A phenylalanine on a loop is the landmark of this site, which also offers several tryptophans and a scattering of arginines. The target is a TfoX N-terminal domain-containing protein from a Bdellovibrionales bacterium, and the binder is a helical miniprotein of 80 residues. All the structures and binding changes here are computed, and none has been checked by experiment.

Target sequence: MEHFLEPLMDHPSYFSKRMFGGLAIYYEDLMVLVLTETPGDREWRGTKYNFDLWNGVLICTDRDRQPGLHENFKGLVSHPVLGKWLYLPMSDSEFESTFTQLVGAIGTNSPLIGIVPGARSKKRQTKGRKKKSGRAQRR

Starting binder: MRELYEKLYDEYKEKAEKYDKEGGGSPKFMQEMSQFYYDKVLKETGDEELADKIADNVLIFYMYGGSDKEAFIKMLEELE

Co-folded model of the target and the binder:
């Protein structure tokens, strides 16, 4: 799923970090997405869902911006565990189109996506090294 | 309530340090953290809605890389 991020990867502000068996994506000093690739789990607190909870794209946002995201992008749901964020399950019939549109919005600095990360998240690789396009980060 | 929130922060600090060290862990850590905070708040208050809100906000605070005690407690106070 990382290939959808190619439009952002050429920008010097792009970087990623491993998180929770997935990948946190940073752009223009904001945390914008978390990619998750752990299929099979569809149940939380006795509720069964029509999608995998951790196989898709988490959109870093807040409750005030969720209505605008729903208006601009179809197929987004509230995440069952991370209720402040929106989520695009990989099983959505328009997953590729919607993910491409989300990436386009991030690349044009949509005010609807992204949060300023805290100190624990701002630890980057040492200076003088650049993240290579398409290369996975260590654990 | 502040006494409870300070205890929640102390536990958060330990959990966040552990999860950061384990890096690239399973999403199961997020579910475990959510369940811990939900259960603890429900036990102390009997309020399911508050327990759910606190669990959600603590997880998001972790996801954002939050570490400041006063920011954590203020976040929880705003949920009451």
């Amino acid at each position: 799923m990382e290939h959808f991020l190619e439009p952002l990867m050429d920008h010097p502000s792009y970087f990623s970090k491993r998180m929770f068996g997935g990948l946190a994506i940073y752009y223009e000093d904001l945390m914008v997405l978390v990619l998750t690739e752990t299929p099979g789990d569809r149940e939380w607190r006795g509720t069964k869902y029509n999608f995998d909870l951790w196989n898709g794209v988490l959109i870093c946002t807040d409750r005030d911006r969720q209505p605008g995201l729903h208006e601009n992008f179809k197929g987004l749901v509230s995440h069952p565990v991370l209720g402040k964020w929106l989520y695009l399950p990989m099983s959505d019939s328009e997953f590729e189109s919607t993910f491409t549109q989300l990436v386009g919005a991030i690349g044009t600095n949509s005010p609807l996506i992204g949060i300023v990360p805290g100190a624990r998240s701002k630890k980057r690789q040492t200076k003088g090294r650049k993240k290579k396009s398409g290369r996975a980060q260590r654990r | 309530m502040r006494e409870l929130y300070e205890k929640l922060y102390d536990e958060y600090k330990e959990k966040a340090e552990k999860y950061d060290k384990e890096g690239g862990g399973s999403p199961k850590f997020m579910q475990e953290m959510s369940q811990f905070y939900y259960d603890k708040v429900l036990k102390e208050t009997g309020d399911e809605e508050l327990a759910d809100k606190i669990a959600d906000n603590v997880l998001i605070f972790y996801m954002y890389g939050g570490s400041d005690k006063e920011a954590f407690i203020k976040m929880l106070e705003e949920l009451e």

Each variant is built on the baseline, meaning the best design so far, and compared with it. Replacements are always in the binder.

The first variant is G25W+Y64F. Loop residue G25 grazes target F20 and G21, while Y64 in helix 3 lies against target W85 and I115 and hydrogen-bonds to W85 and the T61 backbone. The pair is predicted to bind worse and is dropped. No reliable bound arrangement emerges, so either the added loop bulk or the missing hydroxyl could be responsible.

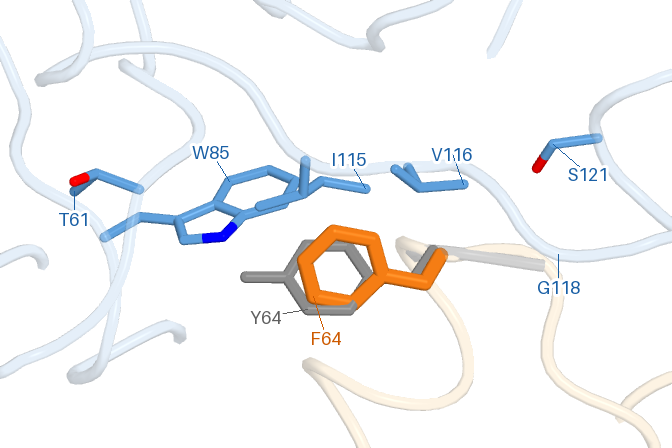
Y64F laid onto the earlier pose near target T61, W85 and I115, with the old side chain gray, the new one orange and target residues blue. Throughout, dashed lines are the polar contacts of just the one model drawn; some don't hold up in repeat predictions, and the text doesn't count them.

M63I alters a helix 3 methionine nestled among target M19, F20, L82 and W85. Predicted affinity is about unchanged, and the baseline keeps M63. Isoleucine reaches the same residues, which suggests that this patch accepts more than one hydrophobic shape.

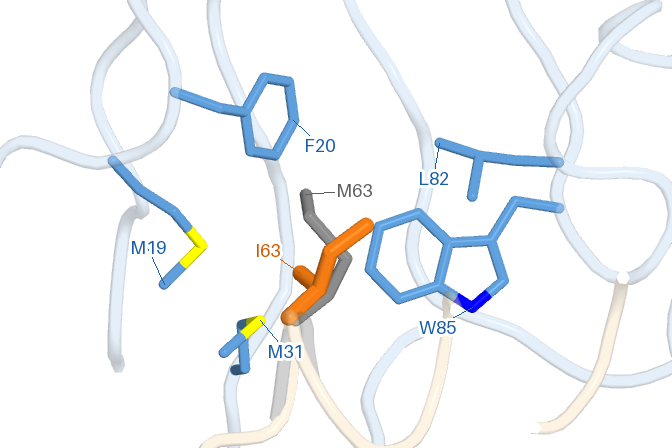
M63I among target M19, F20, L82 and W85, with the old binder laid onto the new pose.

S34N replaces a helix 2 serine that touches target W44 and hydrogen-bonds to R45. It scores above the baseline and is carried forward. Asparagine keeps both interactions, contacts target V81 and hydrogen-bonds to its backbone, probably because the longer amide spans a gap that serine cannot.

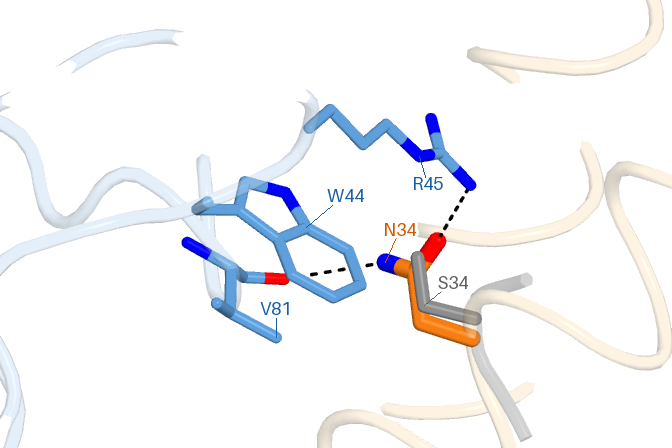
S34N beside target W44, R45 and V81.

In G24F+Y64T, the loop glycine makes backbone hydrogen bonds with target F20 and G21, and the tyrosine is the one against target W85 and I115. Predicted affinity rises, and both replacements join the baseline. F24 retains the backbone bonds and adds contact with target M19. T64 gives up the tyrosine's side-chain bonds but meets target M31, I115 and P117. The new nonpolar contacts may outweigh salt bridges lost at target R45 and R120, though neither replacement can be credited alone.

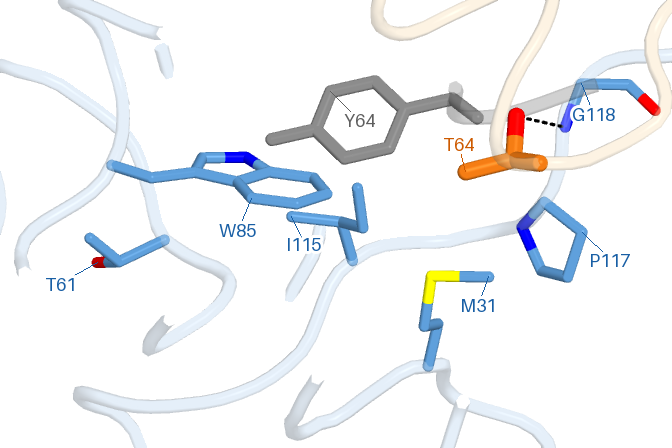
Y64T with target M31, W85, I115 and P117.

D52Y+M63Q changes two helix 3 residues, an aspartate just brushing target R63 and the methionine against target F20, L82 and W85. This variant is expected to be a much weaker binder and is discarded. Y52 hydrogen-bonds to target R63, but Q63 retains only W85. Since isoleucine is tolerated at 63, a polar amide in that greasy patch is a plausible cause, although Y52 may contribute.

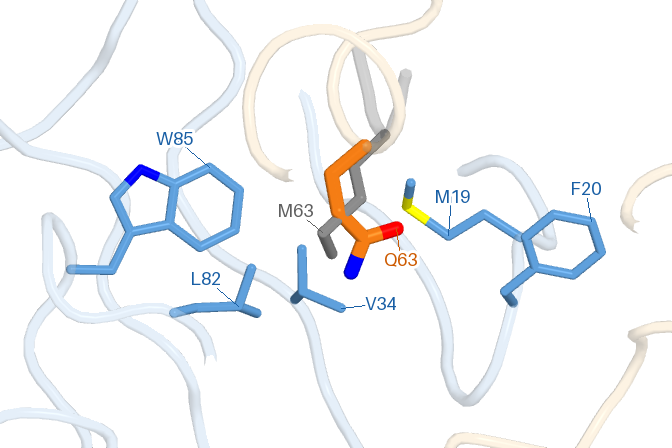
M63Q near target M19, F20, L82 and W85.

D68T sits in the loop after helix 3, where the aspartate runs along target A119, R120 and S121 and shares a backbone bond with A119. It scores about level with the baseline, so D68 stays. Threonine makes no lasting target contact, but salt bridges gained by binder D20 and D52 may compensate.

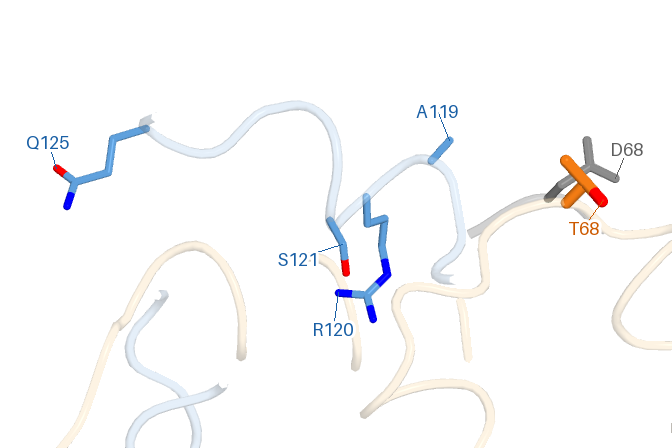
D68T alongside target A119, R120 and S121.

M30Q+D56Y involves both central helices. M30 rests on target F20 and W54, while D56 pairs with target R63 and hydrogen-bonds to the backbone of G83 and K84. Predicted affinity falls sharply, and neither is kept. The complex cannot be modelled with confidence. Polarity between aromatic rings and crowding against the target backbone are both reasonable guesses.

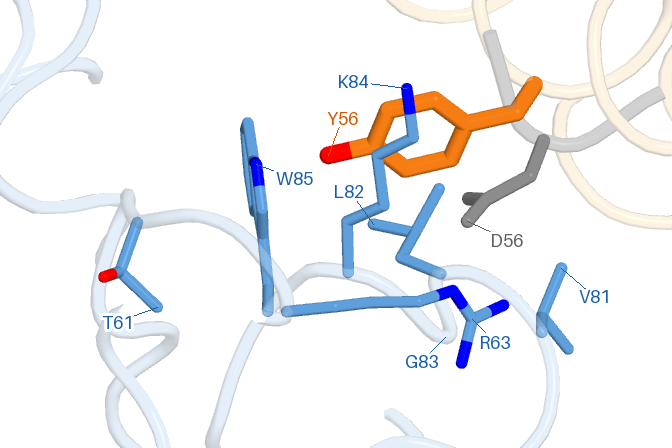
D56Y with target R63, L82, G83 and K84.

D68G removes the side chain lying along target A119 to S121. The variant is predicted to bind worse and is set aside. Glycine makes only a backbone bond to target S121, and binder F24 loses target M19. Threonine also gives up contacts here without a clear penalty, so extra loop flexibility is the likelier explanation.

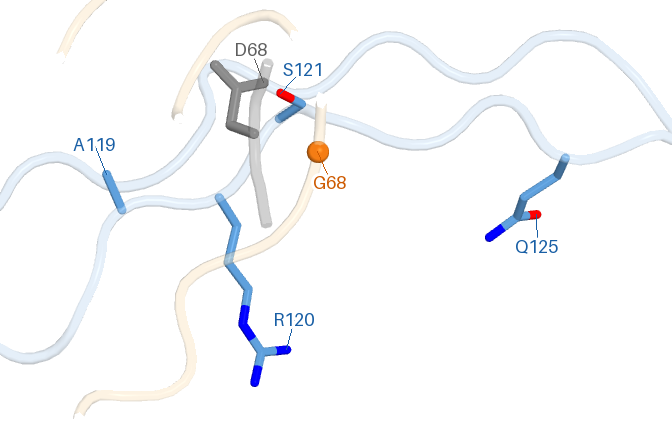
D68G alongside target A119, R120 and S121.

P27R replaces the proline near the start of helix 2, which leans on target T38 and W54. It scores far below the baseline, and proline stays. Arginine reaches W54 but not T38, and binder K28 loses its salt bridge to target D41. The compact ring probably both fits this surface and steadies the first turn of the helix.

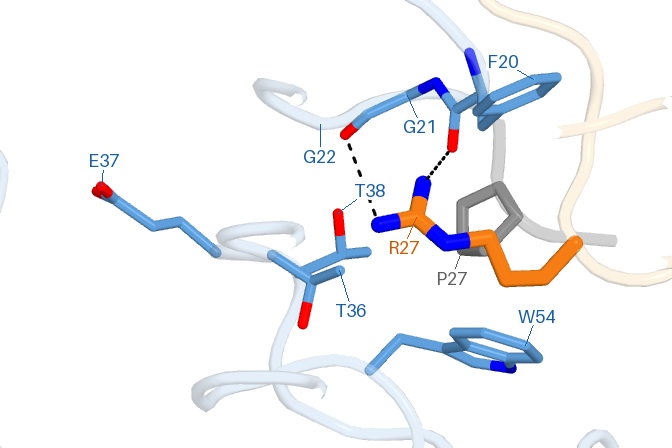
P27R near target F20, T38 and W54.

Q31E changes a helix 2 glutamine that contacts target W44, W54 and V81 and hydrogen-bonds to W54. The result is expected to be a stronger binder and becomes the baseline. Glutamate keeps both tryptophans and the bond, despite sitting near the like charge of target D41. It may be a better acceptor for the indole NH, and binder Y12 and D20 regain target R120, but the local contacts do not settle the cause.

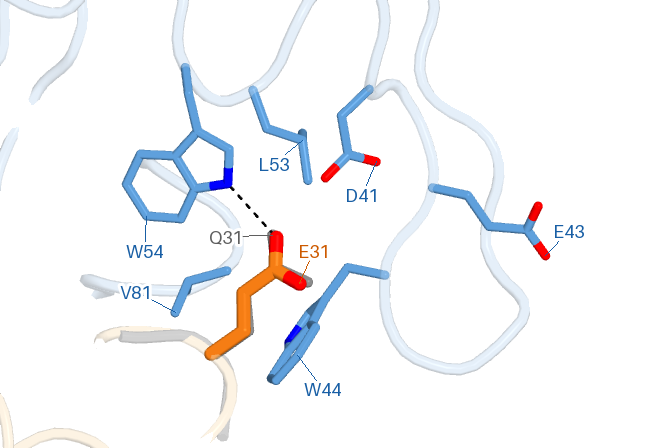
Q31E with target D41, W44, W54 and V81.

Y19W+E31Q alters a helix 1 tyrosine touching target F20, along with the glutamate against target W44 and W54. Predicted affinity falls, leaving the baseline as it is. W19 still meets F20, and Q31 recovers target V81. The loss agrees with a preference for glutamate at 31, although the tryptophan's effect cannot be separated.

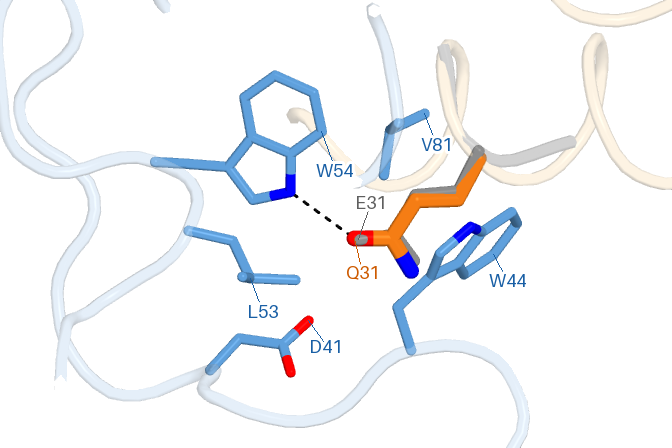
E31Q with target D41, W44, W54 and V81.

N34S shortens the asparagine that links target W44, R45 and V81. It is predicted to bind worse, so N34 remains. Serine holds only the W44 contact. With the same preference seen in both directions, the amide's reach to the V81 backbone looks valuable.

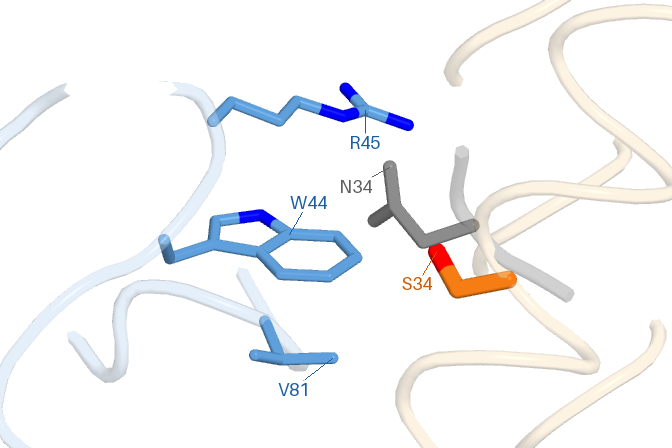
N34S beside target W44, R45 and V81.

Next is D56S+N57D+L79A. In helix 3, D56 engages target R63 and the G83 and K84 backbone, and N57 hydrogen-bonds to target K84. L79 in helix 4 has no persistent target contact. The combination scores below the baseline and is dropped. The binder docks differently, with S56 skimming target R18 to G21 and neither D57 nor A79 finding a partner. Trimming L79 might loosen the binder's own fold, but the shift prevents judging any one replacement.

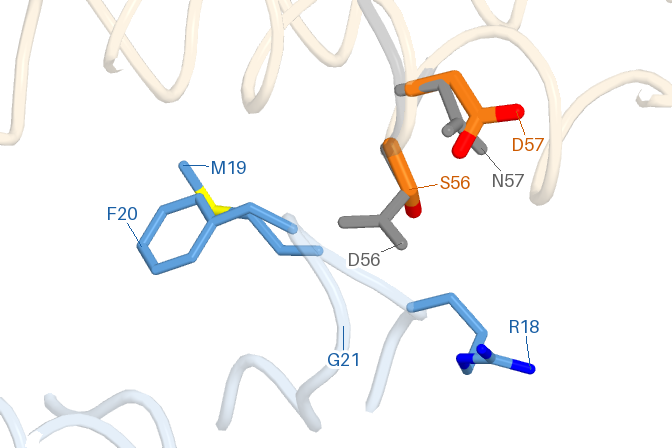
D56S+N57D with target R18, M19, F20 and G21, the old binder laid onto the new pose.

Y19I+Q35V+I60W spans three helices. Y19 touches target F20, Q35 hydrogen-bonds to target R45, and I60 fits against target L82, K84 and W85. This variant is predicted to bind far worse and is not kept. I19 loses F20, V35 trades the R45 bond for contact with target W44, and W60 leaves L82 while reaching target I115. Tryptophan may be too large here, though any of these losses could matter.

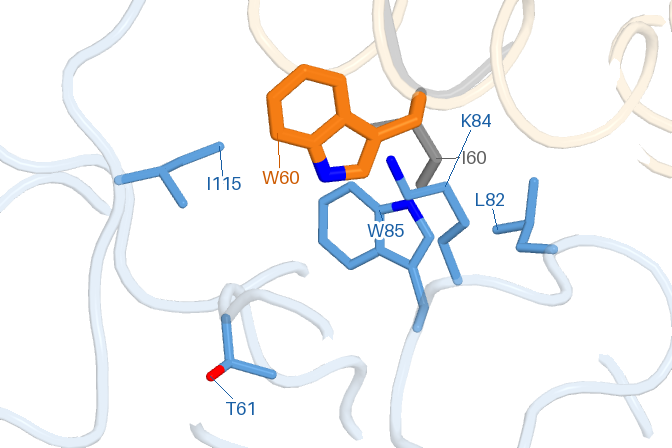
I60W among target L82, K84, W85 and I115.

E31L+D56V puts hydrophobic side chains in place of two carboxylates, one bonded to target W54 and the other to target R63 and the G83 and K84 backbone. It scores far below the baseline, which stands. There is no dependable model of the complex, but neither new side chain can hydrogen-bond, which may explain the drop.

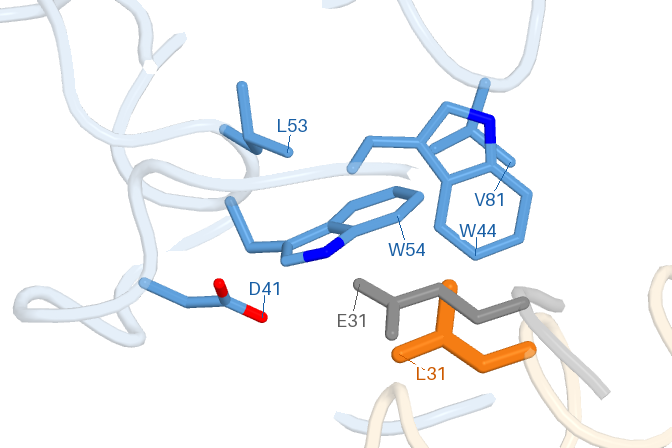
E31L with target D41, W44, W54 and V81.

S67T adds a methyl group to a loop serine lying against target R120. Predicted affinity falls steeply, and serine is retained. T67 bonds to the backbone of target A119 and S121, while binder Y12, D20 and Y62 lose their polar links to R120. The branched side chain may rearrange how these loops meet. Some of those links also vanish in a favorable variant, G24F+Y64T, so their loss is only a partial explanation.

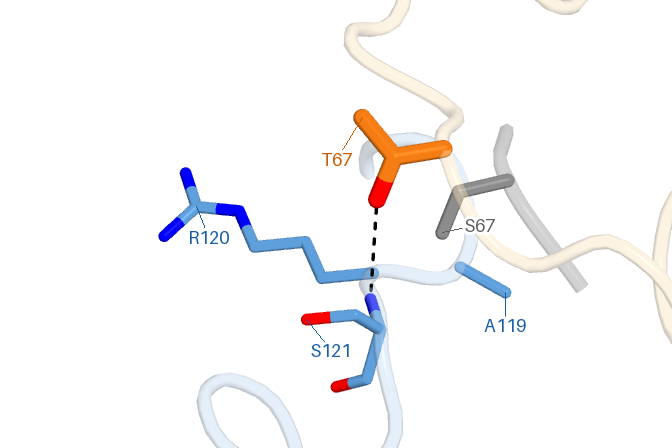
S67T alongside target A119, R120 and S121.

In G25P+N57D+L59V, the glycine lightly contacts target G21, the asparagine bonds to target K84, and the helix 3 leucine covers target V81 and L82. The variant is predicted to bind better, and all three enter the baseline. P25 remains at the edge of target F20 and G21, V59 keeps L82, and D57 takes over the salt bridge to target R63 from binder D56. A stiffer loop or a better placed charge could account for the gain, but neither is tested alone.

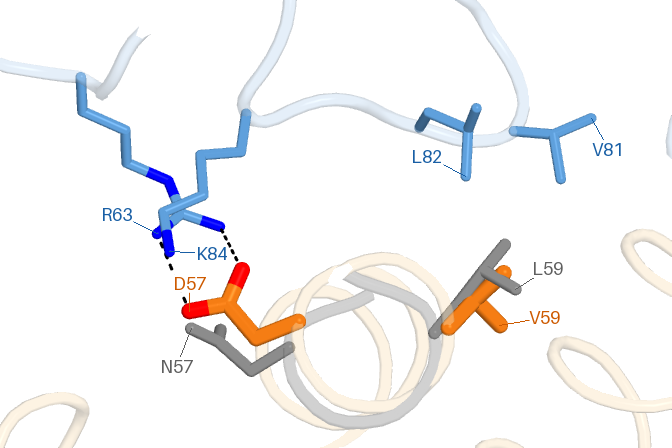
N57D+L59V with target R63, V81, L82 and K84.

D56S now comes by itself, replacing an aspartate whose remaining interaction is a hydrogen bond to the target G83 backbone. Predicted affinity rises, and serine is adopted. It preserves that bond and adds contact with target L82. With D57 already serving R63, a small neutral residue probably avoids adjacent negative charges. The earlier D56S+N57D+L79A variant lacks P25 and V59 and carries A79, so context appears to matter.

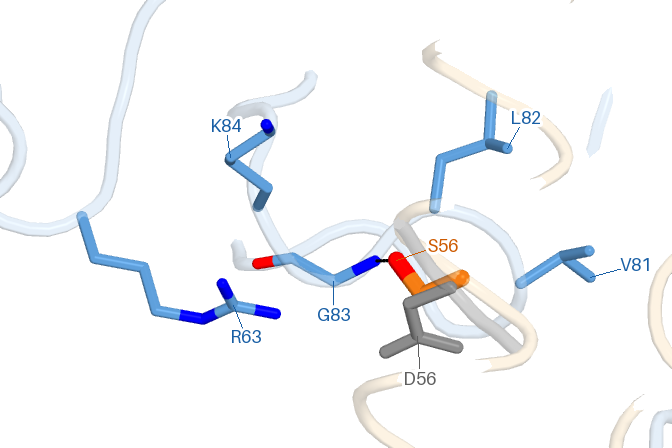
D56S with target R63, L82, G83 and K84.

The best design overall is therefore G24F+G25P+Q31E+S34N+D56S+N57D+L59V+Y64T. It is expected to be a far stronger binder than the starting design, and its interface is modelled with confidence.

Final binder: MRELYEKLYDEYKEKAEKYDKEGFPSPKFMEEMNQFYYDKVLKETGDEELADKIASDVVIFYMTGGSDKEAFIKMLEELE

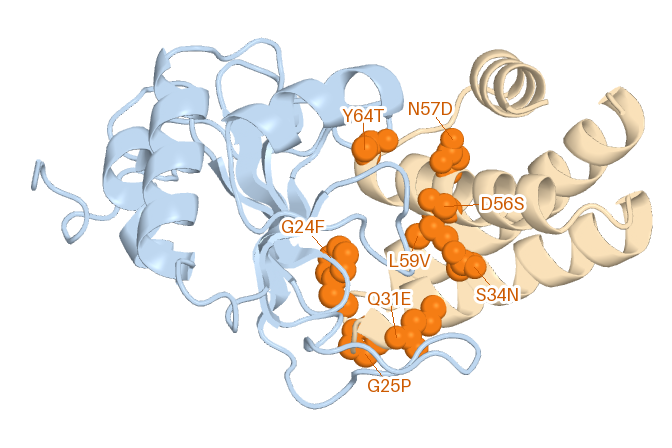
The whole final complex, with the target pale blue, the binder pale orange and side chains that differ from the start as orange spheres.

For this target, the predictions favor a hydrophobic center, with binder V59, I60 and M63 on target L82 and its neighbors, and M30 between target F20 and W54. Isoleucine also serves at 63. Along helix 2, they favor proline at 27, glutamate at 31 for target W54, and asparagine at 34 to reach the target V81 backbone. In helix 3, the preferred pairing is a small hydrogen-bonding residue at 56 and an acid at 57 facing target R63 and K84. F24, P25 and T64 belong to the favored design too, though like D57 and V59 they are supported only in combination.

The predictions argue most directly against arginine at 27, serine at 34, and threonine at 67 or glycine at 68 in the loop beside target R120. With less certainty, because these replacements come in groups, they also disfavor polar residues at 30 and 63, tryptophan at 25 or 60, and hydrophobic or bulky residues at 31 and 56.